Designing a minibinder against Marinomonas YwnH

The target is the putative phosphinothricin acetyltransferase YwnH from Marinomonas: MVFSLRVATIDDVPDILAIYRQGDDFALSGDRNKDINLIDVMEWVESATPERPMFVVSAGGEVIGWGALEPFYGLPSFDMAAEVSVYLLPQWRGKGAAAAFIQYLADHKDALHFSHLVAYIYARNTLSLRFFKKQGFESWGVLPKIASCQELQEDVFLLGRVFC

The starting minibinder is: SNLAKMRQMKLDLQKIIRDFKIESGGRLNPGQKKILRKLRALFERLVRQPGFEGNQEFQDMLAEIDRALQ

Modelled complex:
Amino acid sequence: MVFSLRVATIDDVPDILAIYRQGDDFALSGDRNKDINLIDVMEWVESATPERPMFVVSAGGEVIGWGALEPFYGLPSFDMAAEVSVYLLPQWRGKGAAAAFIQYLADHKDALHFSHLVAYIYARNTLSLRFFKKQGFESWGVLPKIASCQELQEDVFLLGRVFC
Amino acid sequence: SNLAKMRQMKLDLQKIIRDFKIESGGRLNPGQKKILRKLRALFERLVRQPGFEGNQEFQDMLAEIDRALQ
Repeated sequence: MVFSLRVATIDDVPDILAIYRQGDDFALSGDRNKDINLIDVMEWVESATPERPMFVVSAGGEVIGWGALEPFYGLPSFDMAAEVSVYLLPQWRGKGAAAAFIQYLADHKDALHFSHLVAYIYARNTLSLRFFKKQGFESWGVLPKIASCQELQEDVFLLGRVFC
Repeated sequence: SNLAKMRQMKLDLQKIIRDFKIESGGRLNPGQKKILRKLRALFERLVRQPGFEGNQEFQDMLAEIDRALQ
């Protein structure tokens, strides 16, 4: 299976929103599909930068996923660290698309200006935890009960990987 | 499907317009109109793509935006 990565444009907004809403097997943030709409996704794409872009993942000419790099903390001392997230359509999970995305990031780390990636993952999301550990990420910490999911609070794992 | 995706985008647009009118007290303000013009431009580009051409949902969405911008 051949997966391709490209920087997202505003024209990808409906696909990104649709993928975001279909669940989050690899959803790496605490965000739930609440009231996110087209305007919110447009703002995400517009605020992306060359070093912290949004990407779309394609297979056979179709967008089947998206991912992003975001500033970690947003302070100058953390300029070489980025938060990573990836989202796939359910039928495309477990087929190597997310691994291809992480490998793409590793291959372009100098242009993307990072030495560290971090991912925030709900403790209950054991599939994502296993995936990132398989990609060389390690648990750097646990944030106890920091995320709210409906009326429940959840632990969040802080996973990280150093890139040489 | 493309048809299901188009129907959802129309529903999303209708909700945005309703929420804008509630927020502004009826008439859209200049900032809200600017956002709708961005959405209109996006939908116009999408209607030209294979699989979306001639879709009635897109035509309905464009008409609804145009009415709201008046």

All structures and effects on binding here are computational calls, based on a model's assessment of the interface rather than on measurement.

Design 1. Let's talk about Phe20→Leu with Leu39→Glu in the binder. The pair leaves predicted binding about the same, so the starting design remains the incumbent, the best so far. In helix 1, Leu20 loses the hold that Phe20 has on target Ile39. In helix 2, Glu39 still lies against target Leu38 and Met42. Binder Met9 and Leu13 take over from Phe43 at target Leu38, which may compensate.

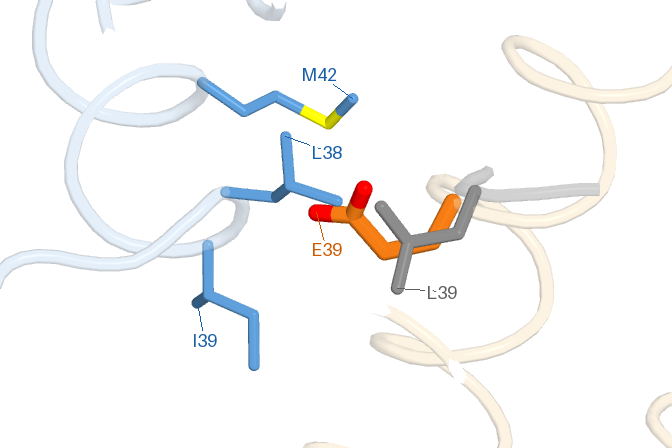
Binder Leu39→Glu beside target Leu38, Ile39 and Met42, with the old side chain in gray, the new one in orange and target residues in blue. In every panel, a dashed line is a polar contact in that particular model; the text goes by what most predictions agree on, which may be fewer bonds.

Design 2. The Arg45→Glu variant is compared with the incumbent, and its predicted binding is worse. Arg45, in helix 2, rests against target Asp11 and forms a salt bridge with it. Glutamate puts a negative charge beside that aspartate, so attraction probably gives way to repulsion. Arg45 stays.

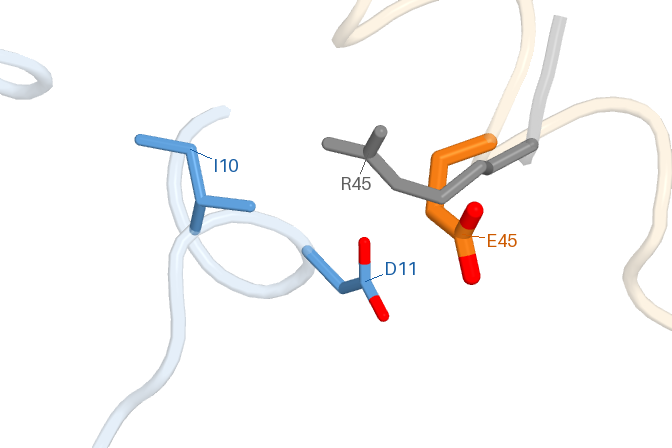
Binder Arg45→Glu near target Ile10 and Asp11.

Design 3. The modelled affinity of the Leu42→Gly, Gly54→Asp variant comes out ahead, making it the new incumbent. The contacts don't readily explain this. Gly42 gives up helix 2 packing against target Asp11, Val13 and Pro14, while loop position 54 has no lasting target contact before or after. Binder Met9 and Leu13 replace Phe43 at target Leu38, but the same shift brings no net gain in design 1.

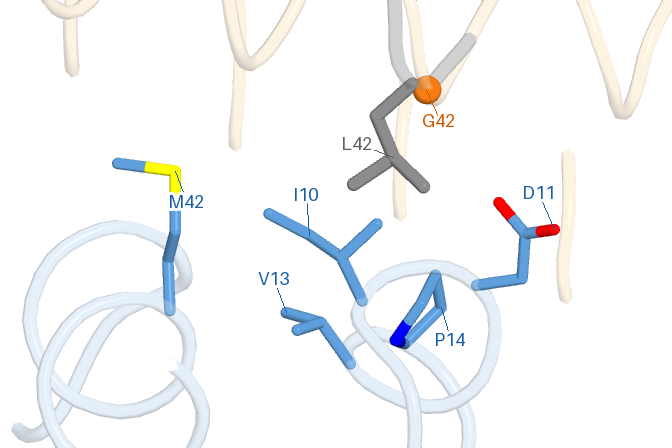
Binder Leu42→Gly with target Ile10, Asp11, Val13, Pro14 and Met42.

Design 4. Take Lys5→Asn together with Lys38→Leu. They hurt predicted binding badly and are dropped. In the incumbent, Lys5 in helix 1 pairs with target Asp15, while Lys38 in helix 2 lies against target Met42 and pairs with Glu46. The variant cannot be placed reliably on the target, plausibly because neither neutral replacement can form a salt bridge.

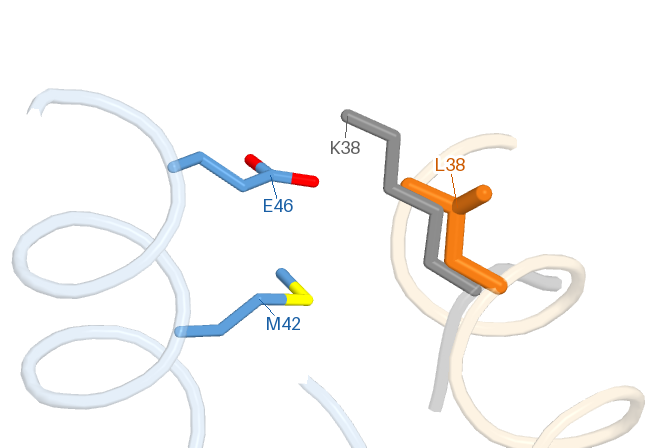
Binder Lys38→Leu, laid onto the earlier design's pose, with target Met42 and Glu46.

Design 5. The Met9→Leu, Phe20→Tyr, Leu39→Ile variant is weighed against the incumbent, and its computed binding is far worse. The original side chains all cover hydrophobic target residues: Met9 meets Pro14 and Leu38, Phe20 meets Ile39, and Leu39 meets Met42. The substitutions look conservative, but no dependable binding mode emerges to show which is responsible.

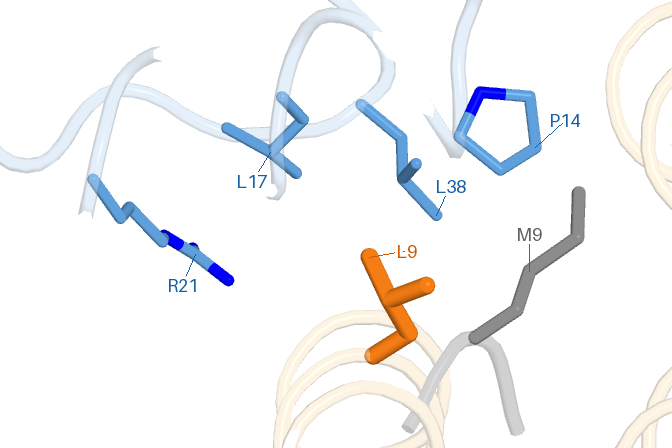
Binder Met9→Leu with target Pro14, Leu17, Arg21 and Leu38.

Design 6. With Leu13→Val and Leu46→His, predicted affinity comes out behind. The shorter Val13 in helix 1 only grazes target Leu38, and binder Met9 loses that contact, although binder Leu39 gains it. In helix 2, Leu46 hardly reaches target Pro14, whereas His46 packs against it and hydrogen bonds to the target's Asp11 backbone. Looser helix 1 packing, or the cost of burying a polar ring, may outweigh that bond.

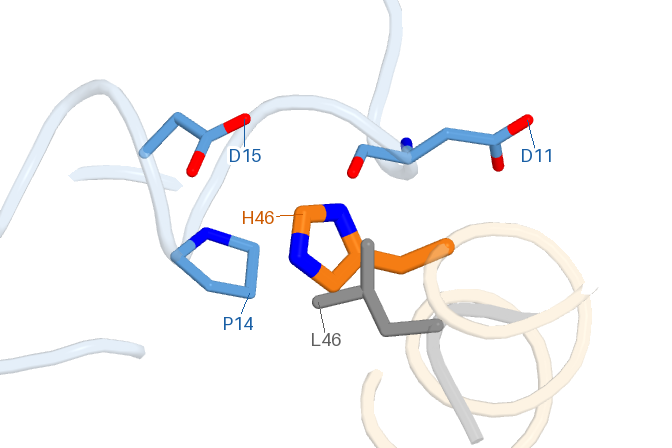
Binder Leu46→His near target Asp11, Pro14 and Asp15, with the old binder laid onto the new pose.

Design 7. Consider Gln8→Ala, Asp12→Gln and Ile16→Phe, all in helix 1. Together they severely weaken predicted binding and leave the binder's placement uncertain. Gln8 only brushes target Arg21, but Asp12 forms a salt bridge with it and touches target Leu38, and Ile16 sits against target Leu38 and Ile39. Losing the charge pair or crowding that patch with a ring could each be costly.

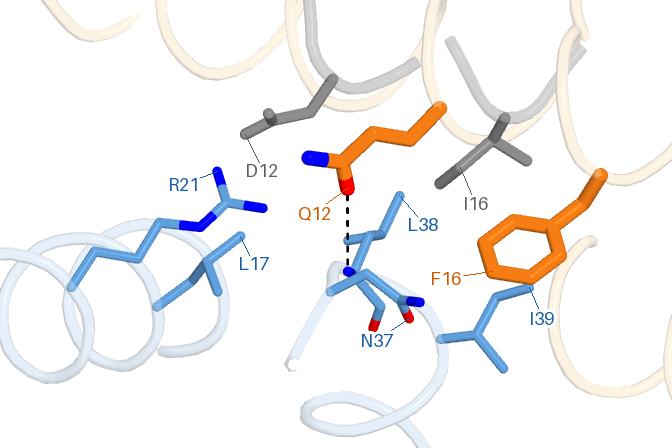
Binder Asp12→Gln and Ile16→Phe with target Leu17, Arg21, Asn37, Leu38 and Ile39.

Design 8. The Phe20→Ala, Lys38→Ala variant is set against the incumbent, and its modelled binding is judged far worse. No convincing complex is found. Alanine is presumably too short to replace Phe20 against target Ile39 or Lys38 against target Met42, and it has no charge to offer target Glu46.

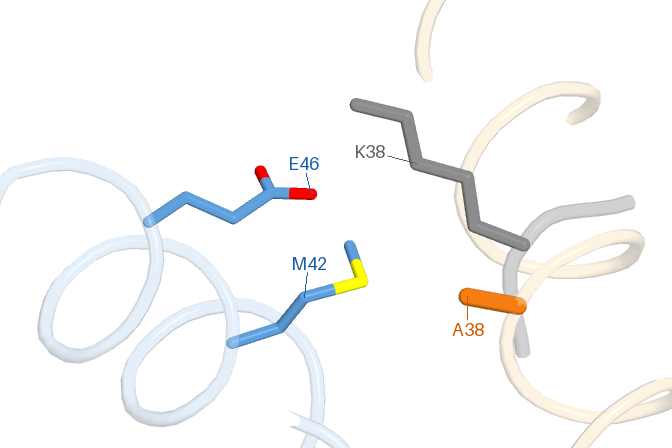
Binder Lys38→Ala, laid onto the earlier design's pose, beside target Met42 and Glu46.

Design 9. The expected affinity of the Met9→Tyr, Lys38→Met, Arg45→Ile variant comes out far behind, with no trustworthy docking arrangement. Helix 2 gives up the charges that pair with target Glu46 and Asp11, and a bulky phenol replaces the flexible methionine beside target Pro14 and Leu38. Hydrophobic side chains seem poor partners for those acids, though the tyrosine may share the blame.

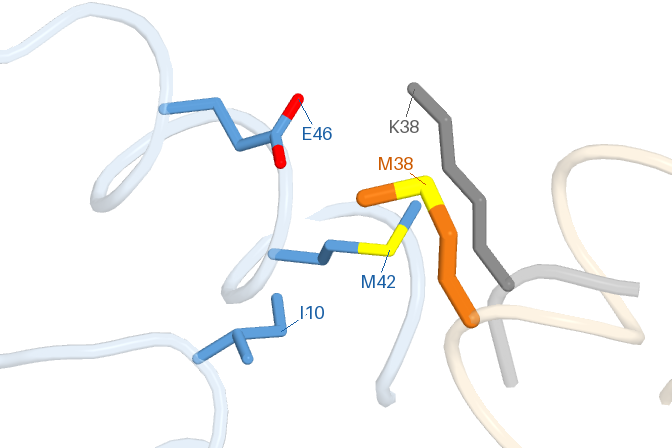
Binder Lys38→Met with target Ile10, Met42 and Glu46.

Design 10. Let's talk about Pro50→Tyr. It helps predicted binding and joins Gly42 and Asp54 in the incumbent. Neither side chain at this helix 2 position makes a stable target contact, so the effect is probably indirect, perhaps from lifting proline's backbone restraint. Binder Leu46 now packs against target Pro14 and binder Lys5 against target Asp15, while Met9 lets go of target Leu38.

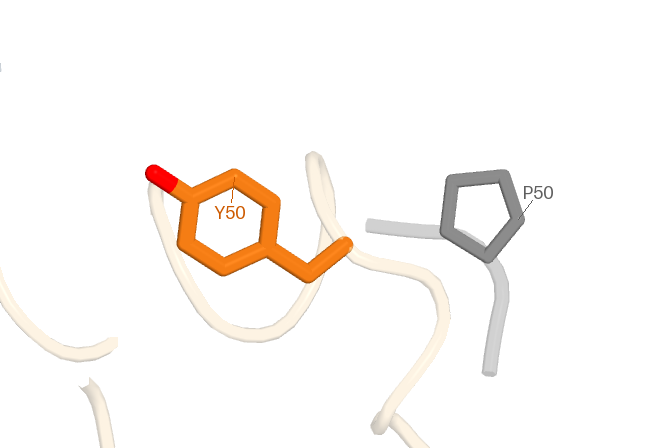
Binder Pro50→Tyr, with the old binder laid onto the new pose and no target residue close enough to draw.

Design 11. Met9→Leu alone is compared with the new incumbent, and its computed binding is far worse. Leucine keeps methionine's contact with target Pro14 and adds Leu38, so the local packing doesn't explain the drop. Elsewhere, binder Leu39 trades target Met42 for Leu38, Ile35 picks up target Met42, and Lys5 and Lys38 lose packing against their acidic partners. That rearrangement may matter. Met9 stays.

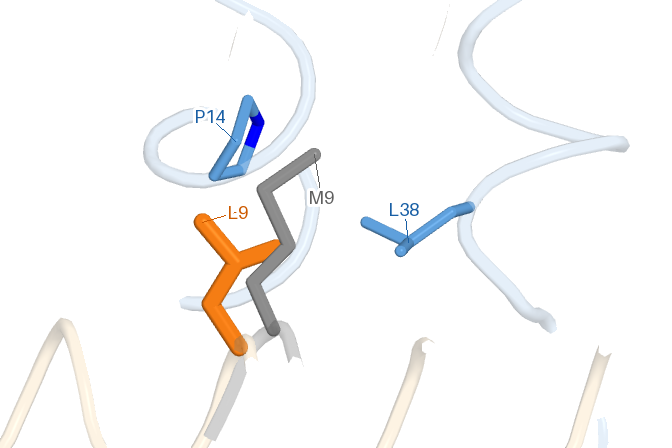
Binder Met9→Leu beside target Pro14 and Leu38.

Design 12. With Met9→Leu, Leu13→Ile and Gly42→Leu, predicted affinity comes out ahead, and all three enter the incumbent. Leu9 again spans target Pro14 and Leu38, while Ile13 makes lighter contact with target Leu38 than Leu13 does. Where Gly42 merely skims target Asp11, the restored Leu42 covers target Ile10, Asp11 and Pro14. That packing may help, but its share isn't isolated. Given design 11, Leu9's effect appears to depend on the residues at 13, 42 or both.

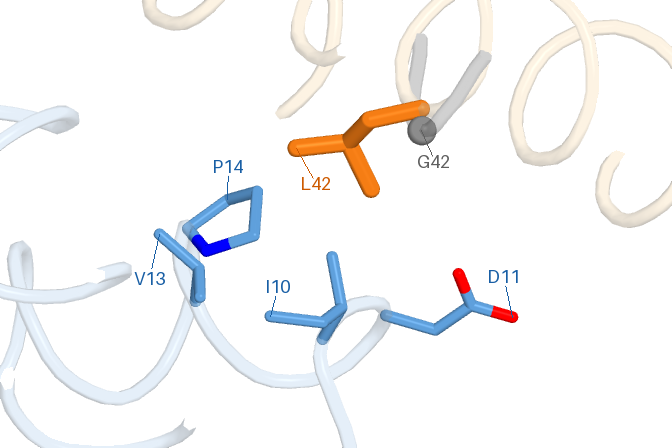
Binder Gly42→Leu with target Ile10, Asp11, Val13 and Pro14.

Design 13. Now take Lys5→Asn with Ile16→Val. They hurt predicted binding greatly. Lys5 forms salt bridges with target Asp15 and Glu62 in the incumbent, whereas Asn5 finds no consistent partner. Val16 keeps target Ile39 but no longer reaches Leu38. Helix 1 thus loses both charge pairing and hydrophobic packing, and either could account for the decline.

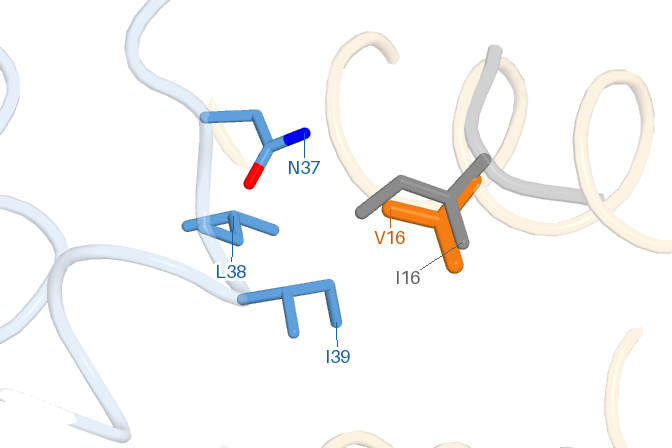
Binder Ile16→Val near target Asn37, Leu38 and Ile39.

Design 14. The Ile16→Arg, Leu39→Ser, Leu46→Asn variant is weighed against the incumbent, and its modelled binding is far worse. The original residues together cover target Pro14, Leu38, Ile39 and Met42. Charged or polar replacements likely suit this greasy surface poorly, though the variant's position is too uncertain to read new contacts.

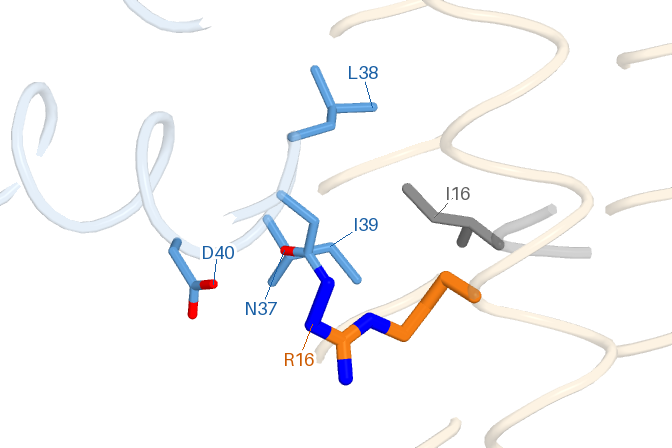
Binder Ile16→Arg with target Asn37, Leu38, Ile39 and Asp40.

Design 15. The computed affinity of the Ile16→Leu variant comes out behind. Isoleucine meets both target Leu38 and Ile39, while leucine keeps only Ile39. The side chains are isomers, so this points to shape rather than size or hydrophobicity. Ile16 stays.

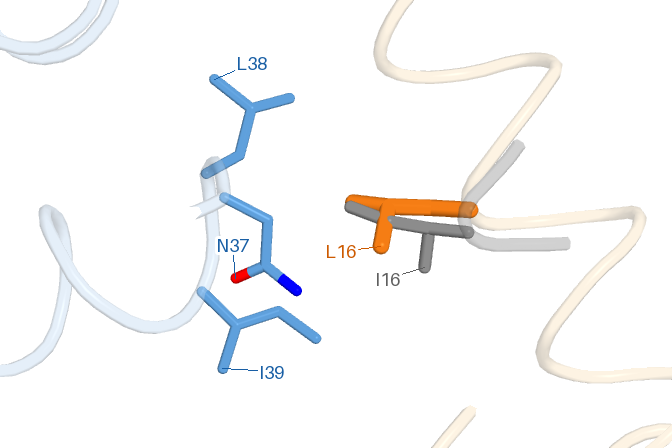
Binder Ile16→Leu beside target Asn37, Leu38 and Ile39.

Design 16. Consider Leu42→Tyr and Leu46→Phe. The pair weakens predicted binding. Tyr42 keeps target Ile10 and Pro14, trades Asp11 for Met42, and hydrogen bonds to the Ile10 backbone. Phe46 adds target Asp11 to its Pro14 contact. However, binder Leu9 loses target Pro14 and Ile16 loses target Leu38, suggesting that the larger rings fit at helix 1's expense.

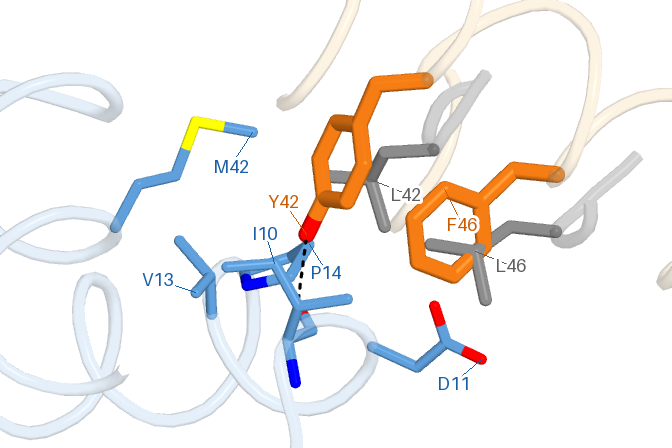
Binder Leu42→Tyr and Leu46→Phe with target Ile10, Asp11, Val13, Pro14 and Met42.

Design 17. The Lys5→His variant is set against the incumbent, and its expected binding is worse. Histidine lies against target Pro14 and Asp15 and hydrogen bonds to the latter, but lysine's salt bridges to target Asp15 and Glu62 are gone. Binder Leu42 also slips off target Ile10. A shorter, mostly neutral ring seems an incomplete substitute for a positive charge here.

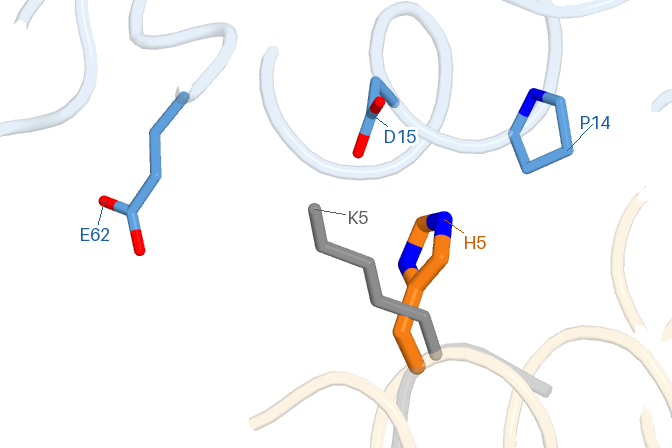
Binder Lys5→His near target Pro14, Asp15 and Glu62.

Design 18. With Ile35→Met, Lys38→His and Leu46→Tyr, all in helix 2, predicted affinity comes out far behind. Met35 retains target Ile39, and His38 retains target Met42 but forfeits the Glu46 salt bridge. Tyr46 keeps target Pro14 and adds a hydrogen bond to the Asp11 backbone, while binder Leu42 loses target Ile10. The missing charge is a reasonable suspect, since every design replacing Lys38 fares far worse, although none changes it alone.

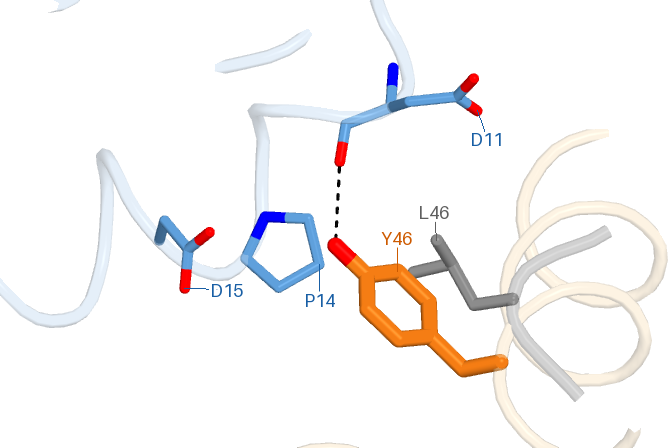
Binder Leu46→Tyr with target Asp11, Pro14 and Asp15.

Design 19. Let's talk about Gln8→Leu with Leu9→Pro. They sharply reduce predicted binding. Leu8 drops glutamine's faint contact with target Arg21, and Pro9 loses target Pro14 and scarcely reaches Leu38. Proline also lacks the backbone NH needed for helical hydrogen bonding, so it may distort helix 1.

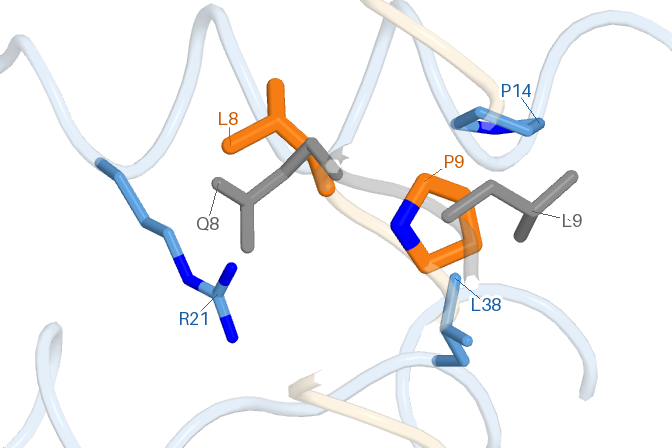
Binder Leu9→Pro and Gln8→Leu with target Pro14, Arg21 and Leu38.

The best overall is design 12, which has a confidently modelled interface and is predicted to bind far better than the start. It carries Met9→Leu, Leu13→Ile, Pro50→Tyr and Gly54→Asp, with position 42 back at leucine.

Its sequence is: SNLAKMRQLKLDIQKIIRDFKIESGGRLNPGQKKILRKLRALFERLVRQYGFEDNQEFQDMLAEIDRALQ

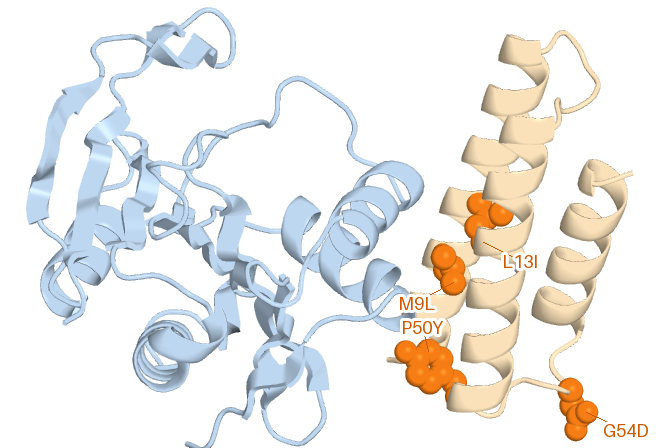
The whole final complex, with the target in pale blue, the binder in pale orange and side chains that differ from the start as orange spheres.

The predictions favor two helices that cover the target's hydrophobic patch. On helix 1, Leu9 meets target Pro14 and Leu38, Ile16 spans target Leu38 and Ile39, and Phe20 rests on target Ile39. On helix 2, Ile35 meets target Ile39, Leu39 covers target Leu38 and Met42, Leu42 covers target Ile10, Asp11 and Pro14, and Leu46 adds to the packing on that proline. Leu9 is favored only alongside Ile13 and Leu42, and tyrosine is preferred to proline at 50 despite making no lasting contact.

Around that patch, the predictions favor complementary charges: Lys5 for target Asp15 and Glu62, Asp12 for target Arg21, Lys38 for target Glu46, and Arg45 for target Asp11. Single substitutions most directly support keeping Lys5, Ile16 and Arg45. The combined substitutions argue against neutralizing the other charges, making several hydrophobic positions polar at once, putting proline at 9, or placing rings at 42 and 46, even when those rings add a hydrogen bond.